Target: PepSY domain-containing protein from Nocardia

Target sequence: MLIVGLVVVILALTRNSGSHTAAPVPPTPPLSAALSCPSRVDGAVTIGNGAGGTDSGTAAILGFQHGFYSERSGAVARSFVAPDAANVSTPEIIQKAIDEQIPRGTTYCLRVEQLAGDRYNVDLTEHRPDGTTTVYRQQVSTVVRDNKNLIYAINER

Starting minibinder sequence: MKLYIRYLRIISGDGVEQIVELYRYDPDDPDYYELLAEFRYKGPRSPGFSQDVEISAPVDVKSEEELKRIAEEAAKVRSIEEIRELLRRLRQ

Backbone model:
Amino acid sequence: MLIVGLVVVILALTRNSGSHTAAPVPPTPPLSAALSCPSRVDGAVTIGNGAGGTDSGTAAILGFQHGFYSERSGAVARSFVAPDAANVSTPEIIQKAIDEQIPRGTTYCLRVEQLAGDRYNVDLTEHRPDGTTTVYRQQVSTVVRDNKNLIYAINER
Amino acid sequence: MKLYIRYLRIISGDGVEQIVELYRYDPDDPDYYELLAEFRYKGPRSPGFSQDVEISAPVDVKSEEELKRIAEEAAKVRSIEEIRELLRRLRQ
């Protein structure tokens, strides 16, 4: 466990220096992006918050999050996950997380990008009733069990 | 003043970087964000669940004194729970 440092960067408004400009990539405007989640497919990218299913890996990912956020059911969410999944909690633990940590009125939207085969980049955006926006960035893998596509692992990315 | 607070937790090598940024923004100009302060903290990876997270909210700030207090609190944030608590208080 090594050195932990706090770095305070005060970006002086040094526009007088002439060569400095605004940051090349401004942050995404938070107020202009109502959490609109139209169902859309564009190539390997799926955007939505629908109920999903098990006929594709993308559908399983949608189903898990719909079970979690919309149905608020650990059992439904877990039903989209392989029994032998590497790092996904039991239905009871998922249910407790929903009840204790996800305020009612929270909305969400998924951006699911299929990479190669059974791997996906997932951006999960949630908007909470207190006006905050949260983005989780995940990499998800899926497997086929009994002709169902199911989540196998949810990993950092 | 219109303040936009953004928290980032980023997995970086064998550690975690947490960044809190304070921006002035203009609700009538979606491209205008002026960075006022940025606080970075680097620490070890926590065991268990680990993913990149961004949490943000707009906040109305009534005075320079209040902005200074917000910056002092932002500099001390070390967790998602702490930024959520800070934003909850500021949004009430």

All structures and outcomes here are computed predictions about the binding interface, not measurements.

## Step 1: Ser50

Q: Does asparagine in place of the binder's Ser50 reduce its hold on the target?

A: No, the predicted hold becomes firmer, and the swap is kept. This loop serine hydrogen-bonds to target Glu156, which asparagine only grazes. The binder shifts, also losing contact with target Val4 and Val8, so the contacts do not explain the gain.

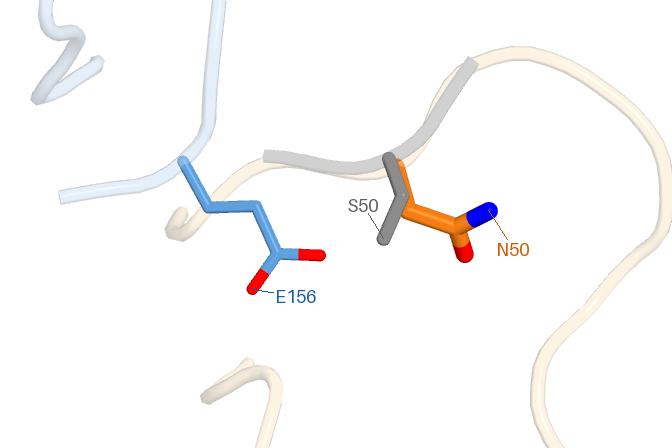
Asparagine (orange) in place of Ser50 (gray), with target Glu156 (blue). Here and below, any dashes link polar atoms that lie close in one sampled model; the text follows the consensus of the predictions, so the two can differ.

## Step 2: Ile55

Q: Is binding preserved, improved or reduced with leucine in place of Ile55?

A: Greatly reduced, in the prediction, so isoleucine stays. In the binder's fourth strand it rests against target Thr134, whereas the leucine variant cannot be placed reliably. Both are hydrophobic, so isoleucine's shape probably matters: branching near the backbone suits strands.

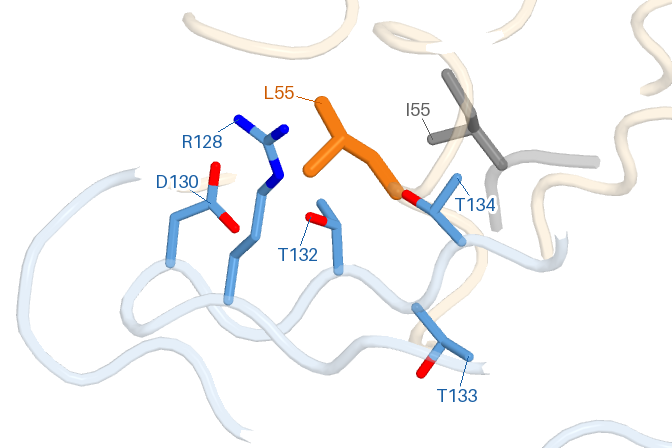
Leucine in place of Ile55, overlaid on the earlier pose, with target Thr132, Thr133 and Thr134.

## Step 3: Leu35

Q: How does alanine in place of Leu35 stack up against the best design so far?

A: Behind it on predicted binding, so the swap is dropped. Leucine, in the third strand, brushes target Thr21; alanine makes no lasting contact, and the binder moves. So faint a contact hardly explains the loss alone.

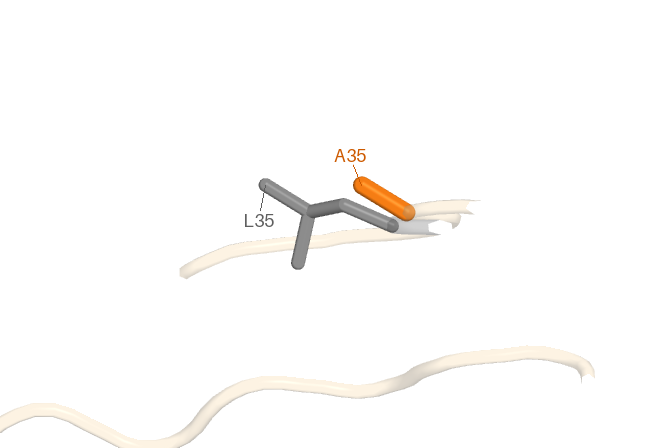
Alanine in place of Leu35, with the earlier binder overlaid on the new pose.

## Step 4: Ile11

Q: Does proline in place of Ile11 make the binder stickier?

A: Yes, it is predicted to be stickier, and the swap carries forward. Isoleucine, in the first strand, scarcely reaches target Glu156, while proline nestles against it in an altered pose. The compact ring may allow a closer fit.

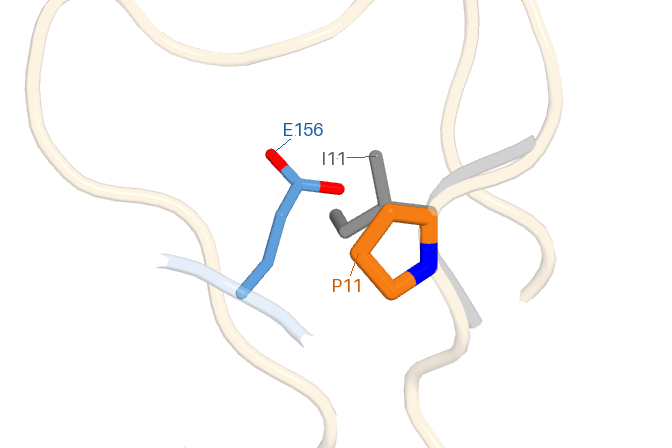
Proline in place of Ile11, with target Glu156.

## Step 5: Arg40

Q: Is methionine in place of Arg40 beneficial, detrimental or neutral?

A: Neutral for predicted binding, so arginine stays. From the third strand it skims target Leu6 and Val7; after a shift in pose, methionine skims only Leu6. The positive charge seems to contribute little here.

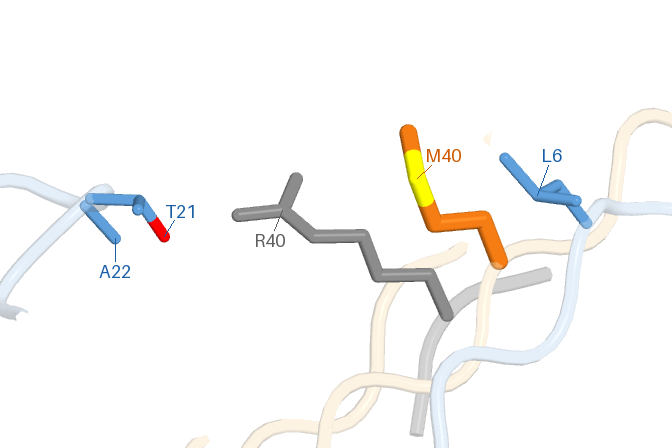
Methionine in place of Arg40, with target Leu6, Thr21 and Ala22.

## Step 6: Gln51

Q: Does alanine in place of Gln51 weaken the interaction?

A: No, the modelled interaction is essentially unaffected, and glutamine stays. Alanine keeps this loop position's contact with target Tyr136 but gives up packing and a hydrogen bond with Gln138. Binder Asn50 may compensate, gaining contact with target Asn155 and a backbone hydrogen bond with Glu156, although binder Asp52 now sits near that glutamate's like charge.

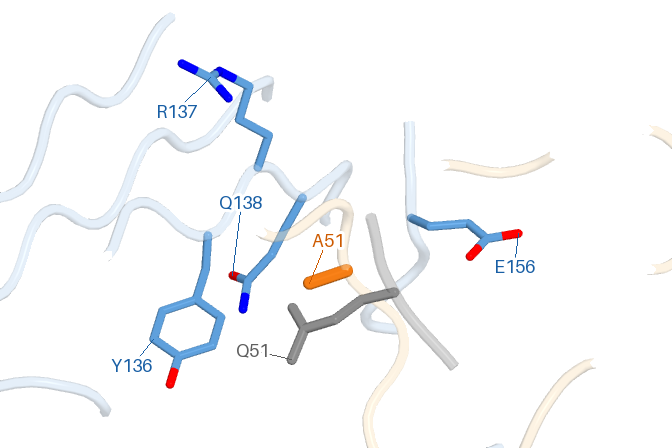
Alanine in place of Gln51, with target Tyr136, Arg137, Gln138 and Glu156.

## Step 7: Glu17

Q: Does aspartate in place of Glu17 loosen the binder's hold?

A: No, the computed hold becomes firmer, and the swap is kept. This second-strand side chain shortens but stays negative. Neither version touches the target consistently, leaving the gain unexplained.

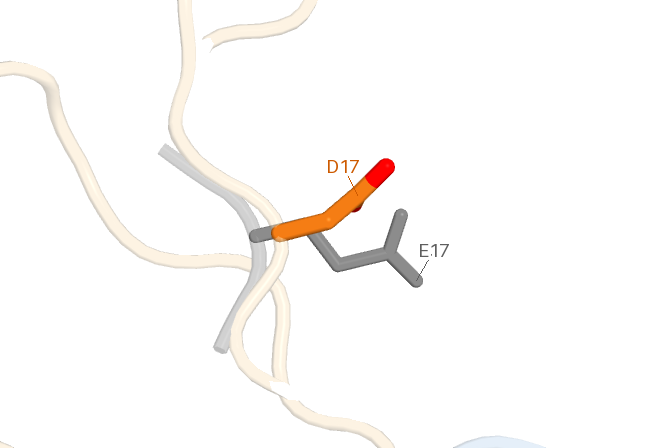
Aspartate in place of Glu17, with no target residue nearby.

## Step 8: Arg9

Q: Is binding preserved, improved or reduced with glutamine in place of Arg9?

A: Preserved, as modelled, and the swap is set aside. Neither residue engages the target steadily from the first strand. The pose changes and binder Gln51 lets go of target Gln138, again suggesting that this contact is dispensable.

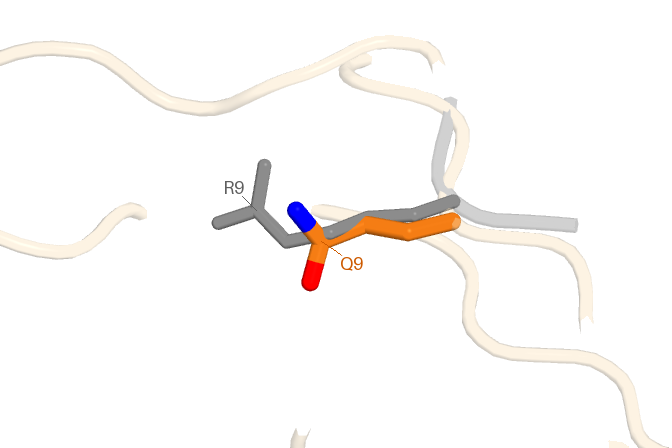
Glutamine in place of Arg9, with no target residue nearby.

## Step 9: Glu34

Q: How does leucine in place of Glu34 compare with the best design so far?

A: It falls behind on predicted binding, so glutamate stays. This third-strand position has no stable target partner until leucine meets Leu11. The binder shifts, and its Tyr33 also reaches target Pro26. These added hydrophobic contacts do not account for the decline.

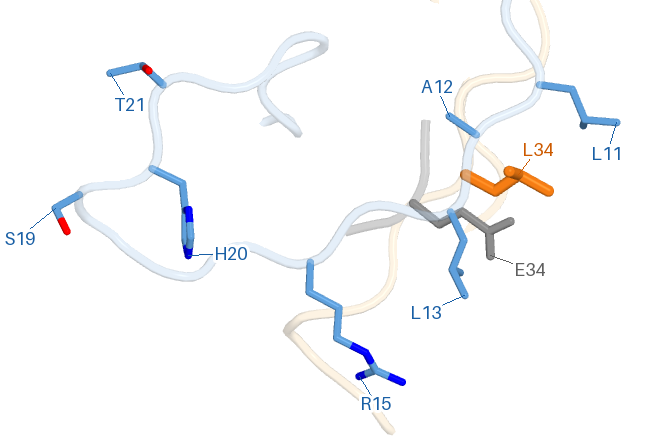
Leucine in place of Glu34, with target residues including Leu11, Ala12 and Leu13.

## Step 10: Ala37

Q: Does methionine in place of Ala37 make the binder stickier?

A: No, it is predicted to be about equally sticky, and alanine stays. Despite its length, methionine loses this third-strand position's light touch on target Ile10. The binder repositions and its Tyr33 meets target Pro30, with no apparent net benefit.

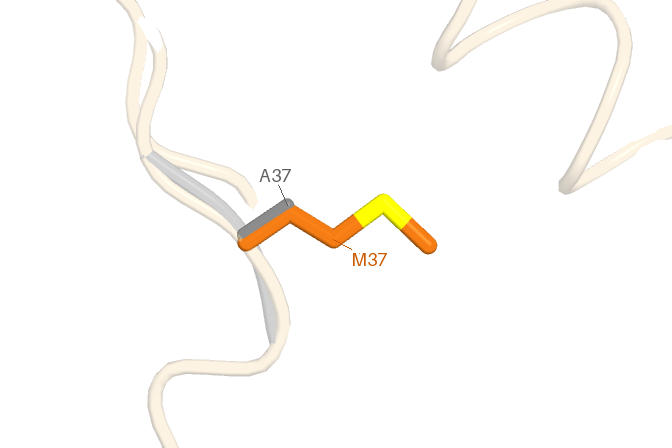
Methionine in place of Ala37, with the earlier binder overlaid on the new pose.

## Step 11: Phe49

Q: Is glutamine in place of Phe49 beneficial, detrimental or neutral?

A: Detrimental to predicted binding, so the swap is dropped. The loop phenylalanine lies against target Ile154, Asn155 and Glu156, and polar glutamine holds none of them, suggesting that the broad ring anchors this patch. As the pose shifts, binder Tyr4 loses its hydrogen bond to target Thr28, and binder Gln51 leaves target Gln138.

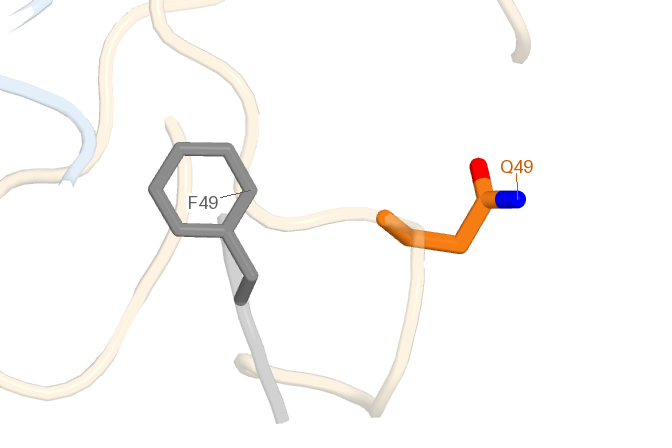
Glutamine in place of Phe49, with the earlier binder overlaid on the new pose.

## Step 12: Glu54

Q: Does methionine in place of Glu54 weaken the interaction?

A: Yes, it greatly weakens the modelled interaction, so glutamate stays. Methionine keeps the fourth strand's backbone hydrogen bond to target Val135 and adds packing there, but forfeits the salt bridge to Arg137, probably the main cost. The shifted binder also loses Arg6's hydrogen bond to target Val25 and Asp52's packing against target Arg137, while its Arg91 reaches target Gly131.

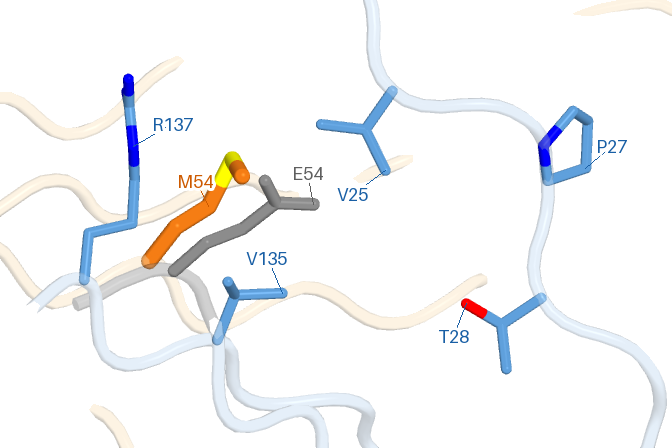
Methionine in place of Glu54, with target residues including Val135 and Arg137.

## Step 13: Asp52

Q: Does arginine in place of Asp52 reduce the binder's hold?

A: Yes, the predicted hold is sharply reduced, and the swap is discarded. The loop's backbone hydrogen bond to target Arg137 survives, but a salt bridge gives way to neighbouring positive charges. Repulsion is the likely cause of the drop. The binder moves, and its Glu54 also loses its bridge to Arg137, while links to target Thr28 and Pro30 break.

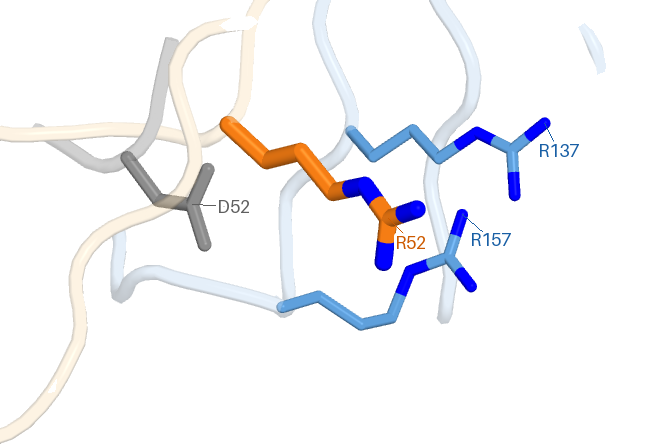
Arginine in place of Asp52, with target Arg137 and Arg157.

## Step 14: Tyr4

Q: Is binding preserved, improved or reduced with glycine in place of Tyr4?

A: Greatly reduced, as computed, so tyrosine stays. From the first strand it presses against target Pro27 and Pro30 and hydrogen-bonds to the backbone of Thr28. Glycine loses all of this, and the pose changes. Aromatic rings pair well with prolines, so an anchor is probably gone; flexible glycine may also unsettle the strand.

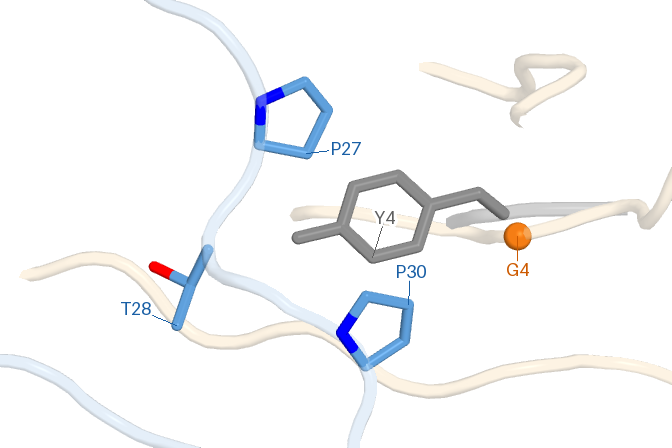
Glycine in place of Tyr4, with target Pro27, Thr28 and Pro30.

## Step 15: Val53

Q: How does asparagine in place of Val53 stack up against the best design so far?

A: Far behind on predicted binding, so valine stays. Valine sits against target Tyr136, while asparagine yields no dependable bound arrangement. A polar side chain less suited to strands plausibly disrupts both this hydrophobic contact and the binder's fourth strand.

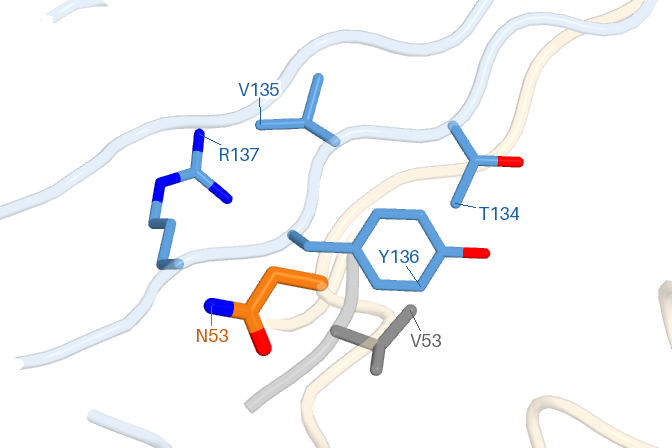
Asparagine in place of Val53, with target Thr134, Val135, Tyr136 and Arg137.

## Step 16: Arg91

Q: Does proline in place of Arg91 make the binder stickier?

A: No, it is predicted to be less sticky, and arginine stays. From the second helix, arginine hydrogen-bonds to the backbone of target Asp130. Proline cannot donate that bond, keeps no steady contact and may distort the helix end. Binder Gln92 takes over the bond in a shifted pose, apparently without making up the loss.

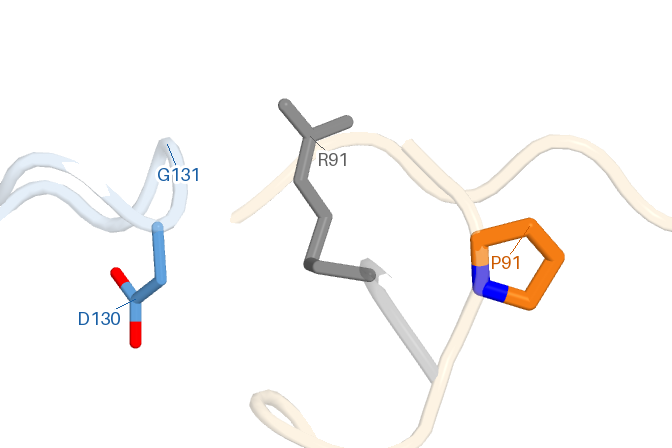
Proline in place of Arg91, with target Asp130 and Gly131.

## The resulting design

The best design overall carries asparagine in place of Ser50, proline in place of Ile11 and aspartate in place of Glu17. It is predicted to bind far better than the starting design, with a confidently modelled interface.

Final sequence: MKLYIRYLRIPSGDGVDQIVELYRYDPDDPDYYELLAEFRYKGPRSPGFNQDVEISAPVDVKSEEELKRIAEEAAKVRSIEEIRELLRRLRQ

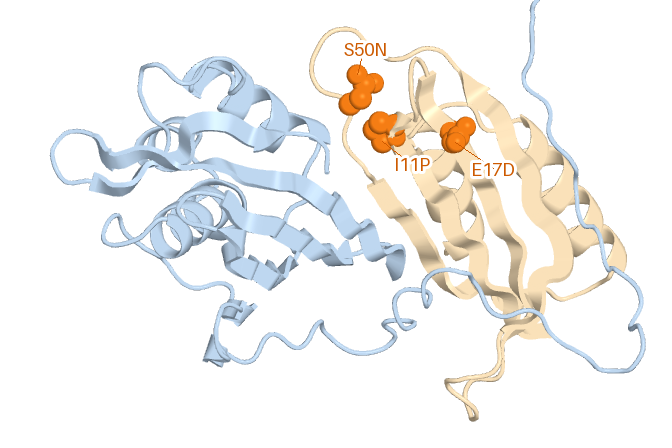
The whole final complex, with the target pale blue, the binder pale orange and the changed side chains as orange spheres.

## What this target wants

The predictions favor strand pairing, with the backbones of binder Asp52, Glu54 and Ser56 bonded to target Arg137, Val135 and Thr133. They favor acidic side chains at binder positions 52 and 54, facing target Arg137, and beta-branched hydrophobic ones at 53 and 55, against target Tyr136 and Thr134.

Around this core, they favor aromatic rings at binder position 4, on the target's proline-rich loop, and at 49, beside target Ile154 to Glu156, plus arginine at 91 for the target backbone. Binder Arg45 and Arg84 form salt bridges with target Glu156 and Glu126, though neither is tested. The binder's Pro11, Asp17, Glu34, Leu35 and Asn50 are preferred over the alternatives tried, but contacts suggest a clear reason only for Pro11.

The predictions argue against putting positive charge beside target Arg137, trading a salt bridge there for hydrophobic packing, removing the aromatic anchors, or giving up beta branching in the paired strand, even for leucine.